# A nanobody on the helices of FliS

The starting design was a 112-residue nanobody modelled against a helical face of FliS, a flagellar secretion chaperone from Betaproteobacteria. Every structure and binding outcome here was computed, not measured.

Target sequence: MYGQNAANAYRKVGLETGVIAASPHQLIMMLFDGAKAALTKARVHFEDGRIADRGLALSKAIGIIGGLRDGLDMDAGGELSRNLRDLYDYMGQRLLEANLENDVVKVQEVDTLLDTIASAWRAITPAAGTGAPAAQAGTGVRYE

Starting nanobody: EVQLVESGGGLVQAGGSLRLSCVASGIISNPRIMAWYRQPPGNERDWVATILRDIIIYADSVKGRFTVSRDNAKNTLYLQMNSLEPEDTATYYCWDNKDRIWGQGTLVTVSS

Predicted structure:
Amino acid sequence: MYGQNAANAYRKVGLETGVIAASPHQLIMMLFDGAKAALTKARVHFEDGRIADRGLALSKAIGIIGGLRDGLDMDAGGELSRNLRDLYDYMGQRLLEANLENDVVKVQEVDTLLDTIASAWRAITPAAGTGAPAAQAGTGVRYE
Amino acid sequence: EVQLVESGGGLVQAGGSLRLSCVASGIISNPRIMAWYRQPPGNERDWVATILRDIIIYADSVKGRFTVSRDNAKNTLYLQMNSLEPEDTATYYCWDNKDRIWGQGTLVTVSS
């Protein structure tokens, strides 16, 4: 039931997407991919000591995770949406702490948490291809 | 204030199993995110698993071999470690996010 619960967690994003871009599922996947890419950049900048670039990458990741959080449908998703909200809040806080404390291990933790959530989301649509242009999530990131 | 005490570490041969406990004392409010970390000798701390209610997410290096469980009546978080490898040698810590506290750690040594 993980896949079905995950689909419900972002159900309202799917209902509001237009015709312009990726499907609702694809839009959520793009956010996961974007956050993941930002975390990868941040880890590189922990290693090379580029603190300003590290901060930019972490800020981008935090913003995308906030968008994933805000897009949650707390009514349709039930306990899973509450769990995801709490995890996303935790992840954002860990990334802030990672930057302040110069602690890349917190970034590695968040990266794996994000991968786990993304993999569960990806698994609920095993069939290839939408074929048609997917609707864009216009206001697809809910503030909730 | 919450205090965390880990136990169950020891010496075990590769392929063996150990069960670690993290007993929380004091007043515990739910829900709360906890984590297991480990620090190999001479190395930086490494992440093992993060736990929120019935959601448990493992680091790739331990997935399939380690299992987290909880006994709410005893305020105890468990880490069951199976198929142990020498690379699992470390001091294992539990972490409580709400109070931002670590336990004292319990040493696990895996010999080849």

Residues are numbered sequentially along each chain, not by an antibody scheme.

At the centre of the interface, the nanobody's Ile33, Thr50 and Asn97 gathered around Tyr90 of FliS. Its framework joined in, with Tyr37 hydrogen-bonding to the target's Arg94 and Glu109, and Trp47 lying across Glu109, Thr112 and Leu113. In CDR2, Leu52, Arg53 and Ile55 surrounded the target's Asn83, while Ile57 rested on Leu113 and Thr116. Salt bridges ran from the binder's Arg53 to Glu79 and Asp86, and from its Arg100 to Glu97.

Each round mutated the current lead, the best design up to that point, and was judged against it.

## CDR3 and the centre of the interface

Round 1 made R100P, in CDR3. All told, the variant was predicted to bind the target more weakly. Arg100 had paired with the target's Glu97, and with proline there, the complex could not be modelled reliably. Proline has no charge and restricts the backbone, so either the missing salt bridge or a distorted loop could have been responsible.

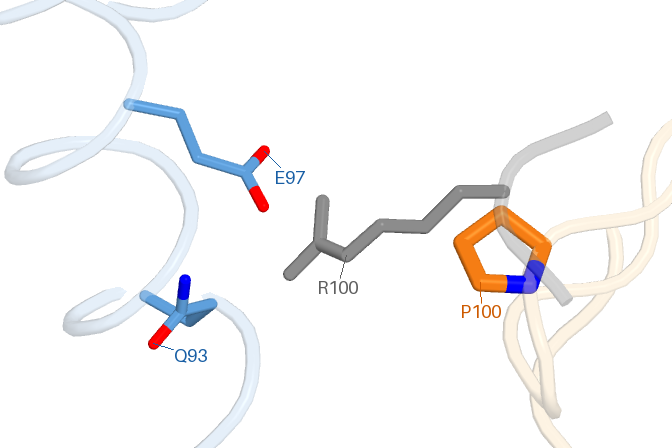
R100P beside the target's Gln93 and Glu97, with the old side chain in gray, the new one in orange and target residues in blue. Each close-up shows one of several predicted models, with close polar atoms joined by dashes; the text counts only contacts that most of the models share.

Round 2 tried N97V, also in CDR3. Relative to the current lead, it seemed to disfavor complex formation in the model. Asn97 had leaned against the target's Tyr90, whereas the valine variant had no dependable placement. A greasier side chain might look a natural partner for an aromatic ring, but valine branches close to the backbone and lacks asparagine's polar amide, and either difference may have mattered.

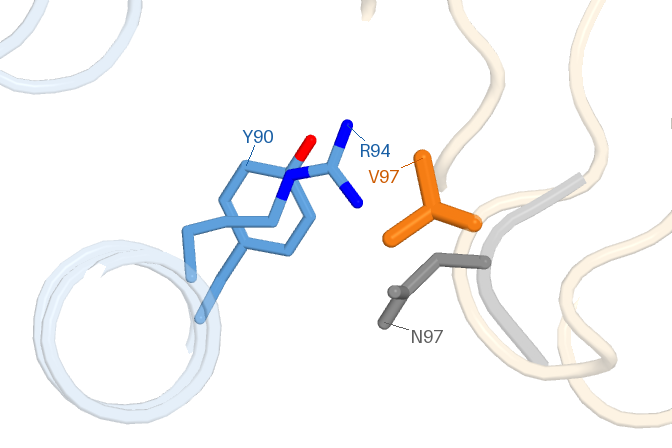
N97V laid onto the earlier design's pose, near the target's Tyr90 and Arg94.

Round 3 combined T50V in CDR2 with W95Y in CDR3. Swapping in the pair gave a weaker predicted binder, with an uncertain pose. Thr50 had touched the target's Tyr90 and Leu113 and hydrogen-bonded to Glu109, while Trp95 had only grazed Tyr90 and Arg94. Valine keeps threonine's shape but loses its hydroxyl, which could have left Glu109 short of a partner. Neither mutation was tested alone, so the blame could not be assigned.

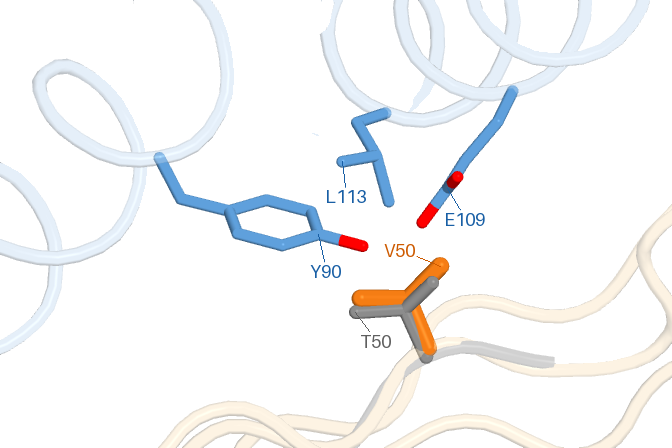
T50V laid onto the earlier design's pose, with the target's Tyr90, Glu109 and Leu113.

## CDR2 and its flank

Round 4 introduced R53Y. According to the structural model, it decreased binding. Arg53 had formed salt bridges with the target's Glu79 and Asp86 and a hydrogen bond with Asn83. The tyrosine variant could not be placed with any certainty, plausibly because a neutral ring was a poor substitute for a flexible, positive side chain on this acidic patch.

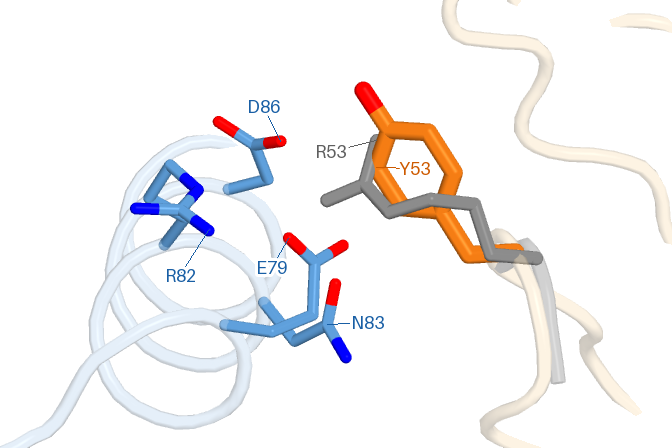
R53Y laid onto the earlier design's pose, among the target's Glu79, Arg82, Asn83 and Asp86.

Round 5 moved next door with L52I. All told, this variant was expected to bind more weakly. Leu52 had sat against the target's Asn83 and Leu87, and its isomer yielded no trustworthy pose. The two residues are equal in size and similarly hydrophobic, so shape was the likely issue: isoleucine carries its bulk nearer the backbone, where room may have been limited.

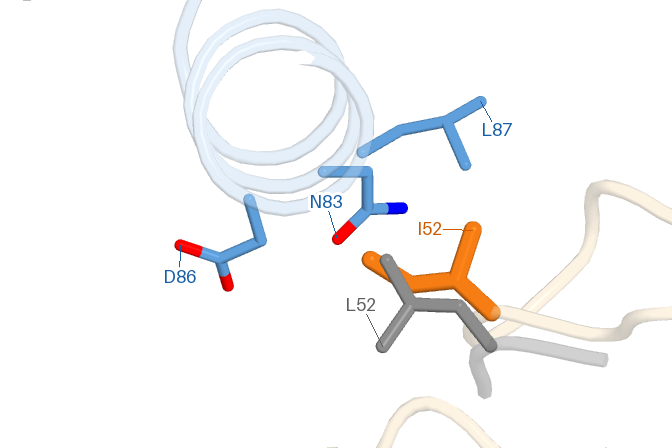
L52I next to the target's Asn83, Asp86 and Leu87.

Round 6 tested Y58H, at the far end of CDR2. Compared with the current lead, it appeared to leave predicted complex formation about the same. Tyrosine and histidine both just brushed the target's Thr112. Elsewhere, the binder's Trp47 gained a hydrogen bond to Glu109 and lost contact with Leu113, changes that may have offset each other. The starting design remained the lead.

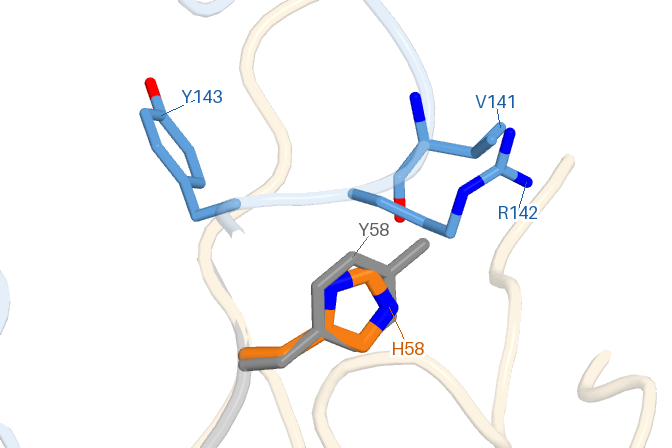
Y58H, with the old binder laid onto the new pose and the target's Val141, Arg142 and Tyr143 drawn.

Round 7 paired L52Y with N97V. With both swapped in, the nanobody ended up a weaker binder in the prediction. Leu52 had met the target's Asn83 and Leu87, and Asn97 its Tyr90, but the double mutant's position was unresolved. Tyrosine may have been too bulky, although N97V had already been a setback alone, so this round said little about position 52.

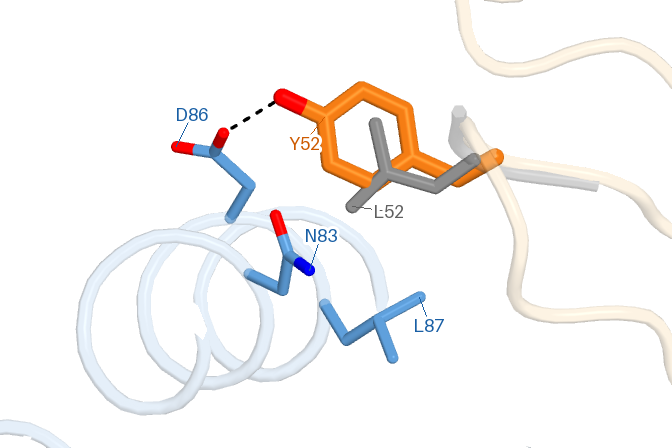
L52Y alongside the target's Asn83, Asp86 and Leu87.

Round 8 made Y58L. According to the model, it increased binding to the target. Like tyrosine, leucine only skimmed the target's Thr112, so its own contacts did not explain the gain. The binder's Trp47 picked up a hydrogen bond to Glu109, this time without giving up Leu113. That bond had also appeared with histidine, to no net benefit, so it was at most part of the explanation. Y58L was carried forward into the new lead.

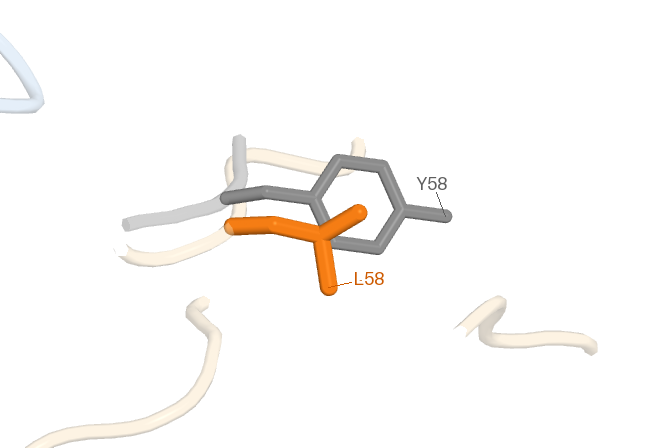
Y58L, with no target residue close enough to be drawn.

## The CDR2 turn around the target's Asn83

Round 9 tried L52S. All told, the serine variant was predicted to bind more strongly. Where leucine had simply rested against the target's Asn83, serine hydrogen-bonded to it, including through the backbone, and still touched Leu87. The binder's Ile33 also gained contact with Asp86, although Arg53 lost its hydrogen bond to Asn83 and Trp95 lost a contact with Tyr90.

A small polar residue probably let the loop settle against the asparagine's amide and satisfy it, something neither leucine nor isoleucine could do with its side chain. L52S joined Y58L in the current lead.

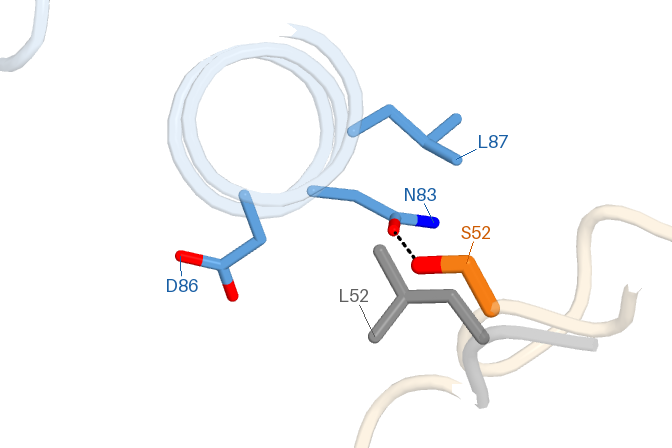
L52S beside the target's Asn83, Asp86 and Leu87.

Round 10 introduced I56E. Relative to the current lead, it seemed to disfavor the modelled complex. Neither isoleucine nor glutamate made a lasting contact with FliS, so the effect was probably indirect. The binder's Arg53 now lay near the target's Arg82, bringing two positive charges together, and its Ile57 lost touch with Thr112. The new acid may have shifted the loop enough to disturb these neighbours.

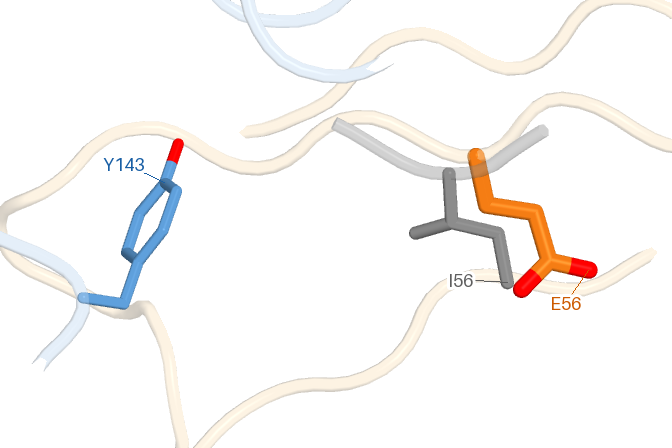
I56E with the target's Tyr143.

Round 11 tested R53N. Swapping in asparagine left a binder expected to be weaker. The new residue touched and hydrogen-bonded to the target's Asn83, but the salt bridges to Glu79 and Asp86 were gone. The binder's Ser52 also lost its hydrogen bonds to Asn83, and Ile33 its contact with Asp86. Arginine therefore seemed both to supply charge and to hold the loop where serine could do its work.

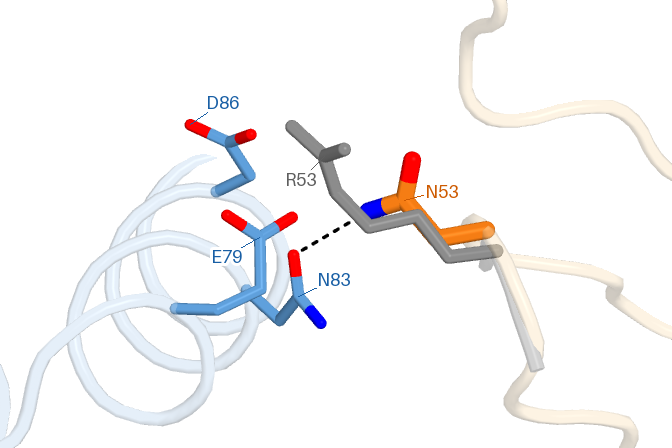
R53N near the target's Glu79, Asn83 and Asp86.

Round 12 combined R53N with N97F. In the structural model, the pair decreased binding sharply. The lead's Arg53 had engaged the target's Glu79, Asn83 and Asp86, and its Asn97 had touched Tyr90, but no credible pose emerged for the variant. The drop was larger than with R53N alone, suggesting that phenylalanine added harm in this background, perhaps by crowding Tyr90.

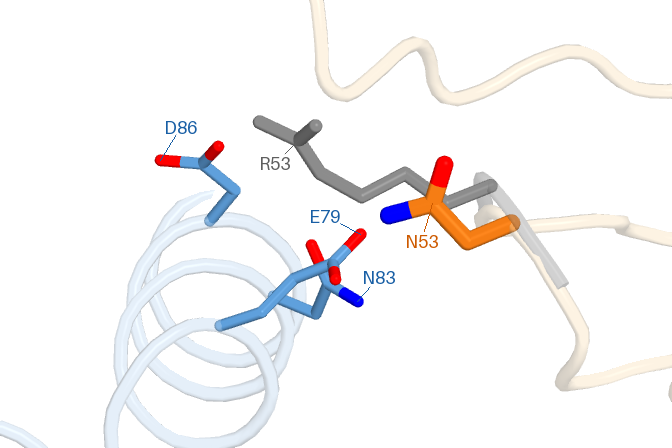
R53N, one of this round's two mutations, with the target's Glu79, Asn83 and Asp86.

Round 13 brought together R53H and I56L. All told, the variant came out weaker in predicted binding. Histidine still touched the target's Asn83 but formed no salt bridges, and position 56 again had no persistent partner. The binder's Ser52 lost both its hydrogen bonding to Asn83 and its contact with Leu87. The resemblance to R53N pointed toward the shorter, mostly neutral histidine, though a contribution from I56L could not be excluded.

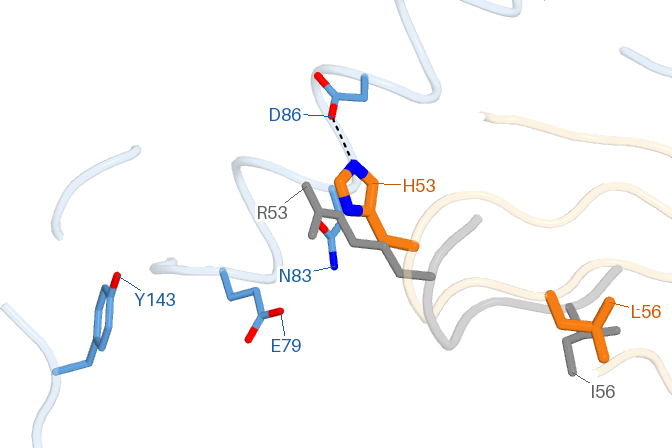
R53H and I56L, with the target's Glu79, Asn83, Asp86 and Tyr143.

## The CDR3 edge and the CDR2 strand

Round 14 made R100M. Against the current lead, it seemed to strongly disfavor complex formation in the model. The binder's Arg100 had been paired with the target's Glu97, and the methionine variant had no reliable pose. Methionine is long and flexible, without proline's backbone restriction, so the loss of positive charge was the simplest explanation covering both substitutions at this position.

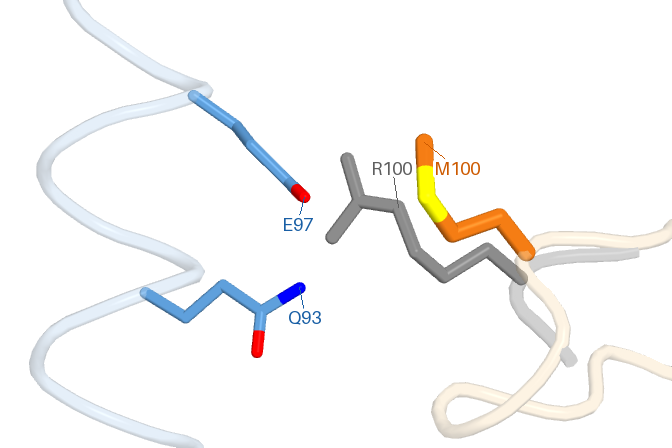
R100M laid onto the earlier design's pose, near the target's Gln93 and Glu97.

Round 15 paired I57V with L58P. With these swapped in, the nanobody became a stronger predicted binder. Valine kept isoleucine's contacts with the target's Thr112, Leu113 and Thr116, and proline, like leucine, only grazed Thr112. The binder's Trp47 lost contact with Leu113 and its Ser52 with Leu87, so the contacts did not account for the improvement. A snugger fit or a stiffer backbone might have helped, but neither mutation was isolated. Both were kept.

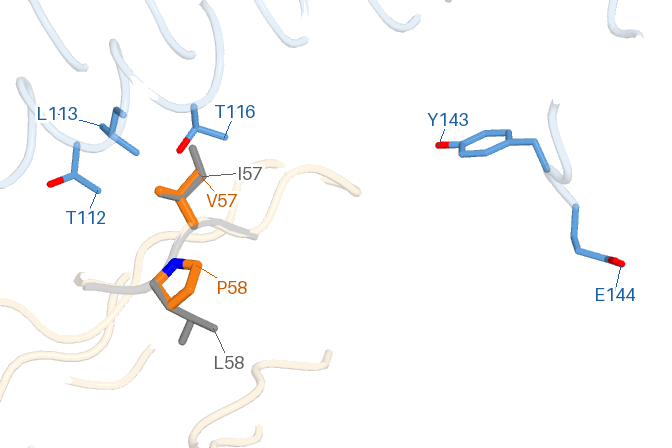
I57V and L58P, with the target's Thr112, Leu113, Thr116, Tyr143 and Glu144.

## What FliS wants from a binder

The round 15 design was the best overall, differing from the start by L52S, I57V and Y58P. It was predicted to bind far better than the starting nanobody, and its interface was modelled with confidence.

Final nanobody: EVQLVESGGGLVQAGGSLRLSCVASGIISNPRIMAWYRQPPGNERDWVATISRDIIVPADSVKGRFTVSRDNAKNTLYLQMNSLEPEDTATYYCWDNKDRIWGQGTLVTVSS

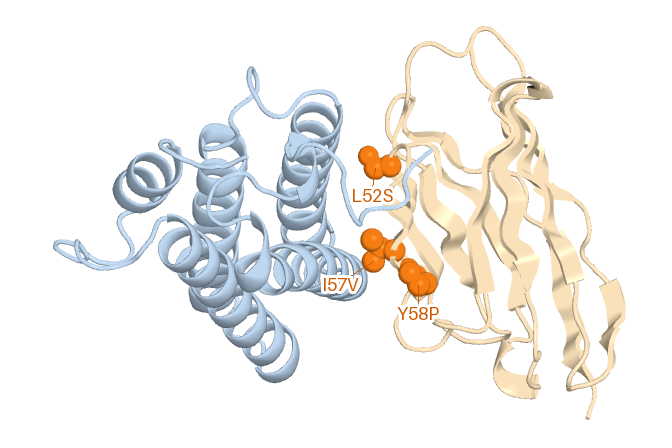
The whole final complex, with FliS in pale blue, the nanobody in pale orange and the side chains that differ from the start as orange spheres.

The predictions favored a positive charge at each end of the interface: the binder's Arg53 against Asp86 (and Glu79 in earlier leads), and its Arg100 against Glu97. Every variant that replaced either arginine fared worse. Around the target's Asn83, they favored small hydrogen-bonding residues, with the binder's Ser52 joined in the final model by Asp54.

In the centre, the favored design kept Ile33, Thr50 and Asn97 around the target's Tyr90, with Tyr37 hydrogen-bonding to Arg94 and Glu109 and Trp47 covering Glu109 and Thr112. Modest hydrophobic side chains completed the surface, Ile55 against the target's Leu87 and Val57 against Thr112, Leu113 and Thr116. Of these positions, only 50, 57 and 97 were varied. At the binder's peripheral position 58, the better designs carried leucine or proline in place of an aromatic ring.

On the binder, the predictions argued against neutral residues at 53 and 100, bulky hydrophobic ones at 52, valine or phenylalanine at 97, glutamate at 56, and the combination of T50V with W95Y.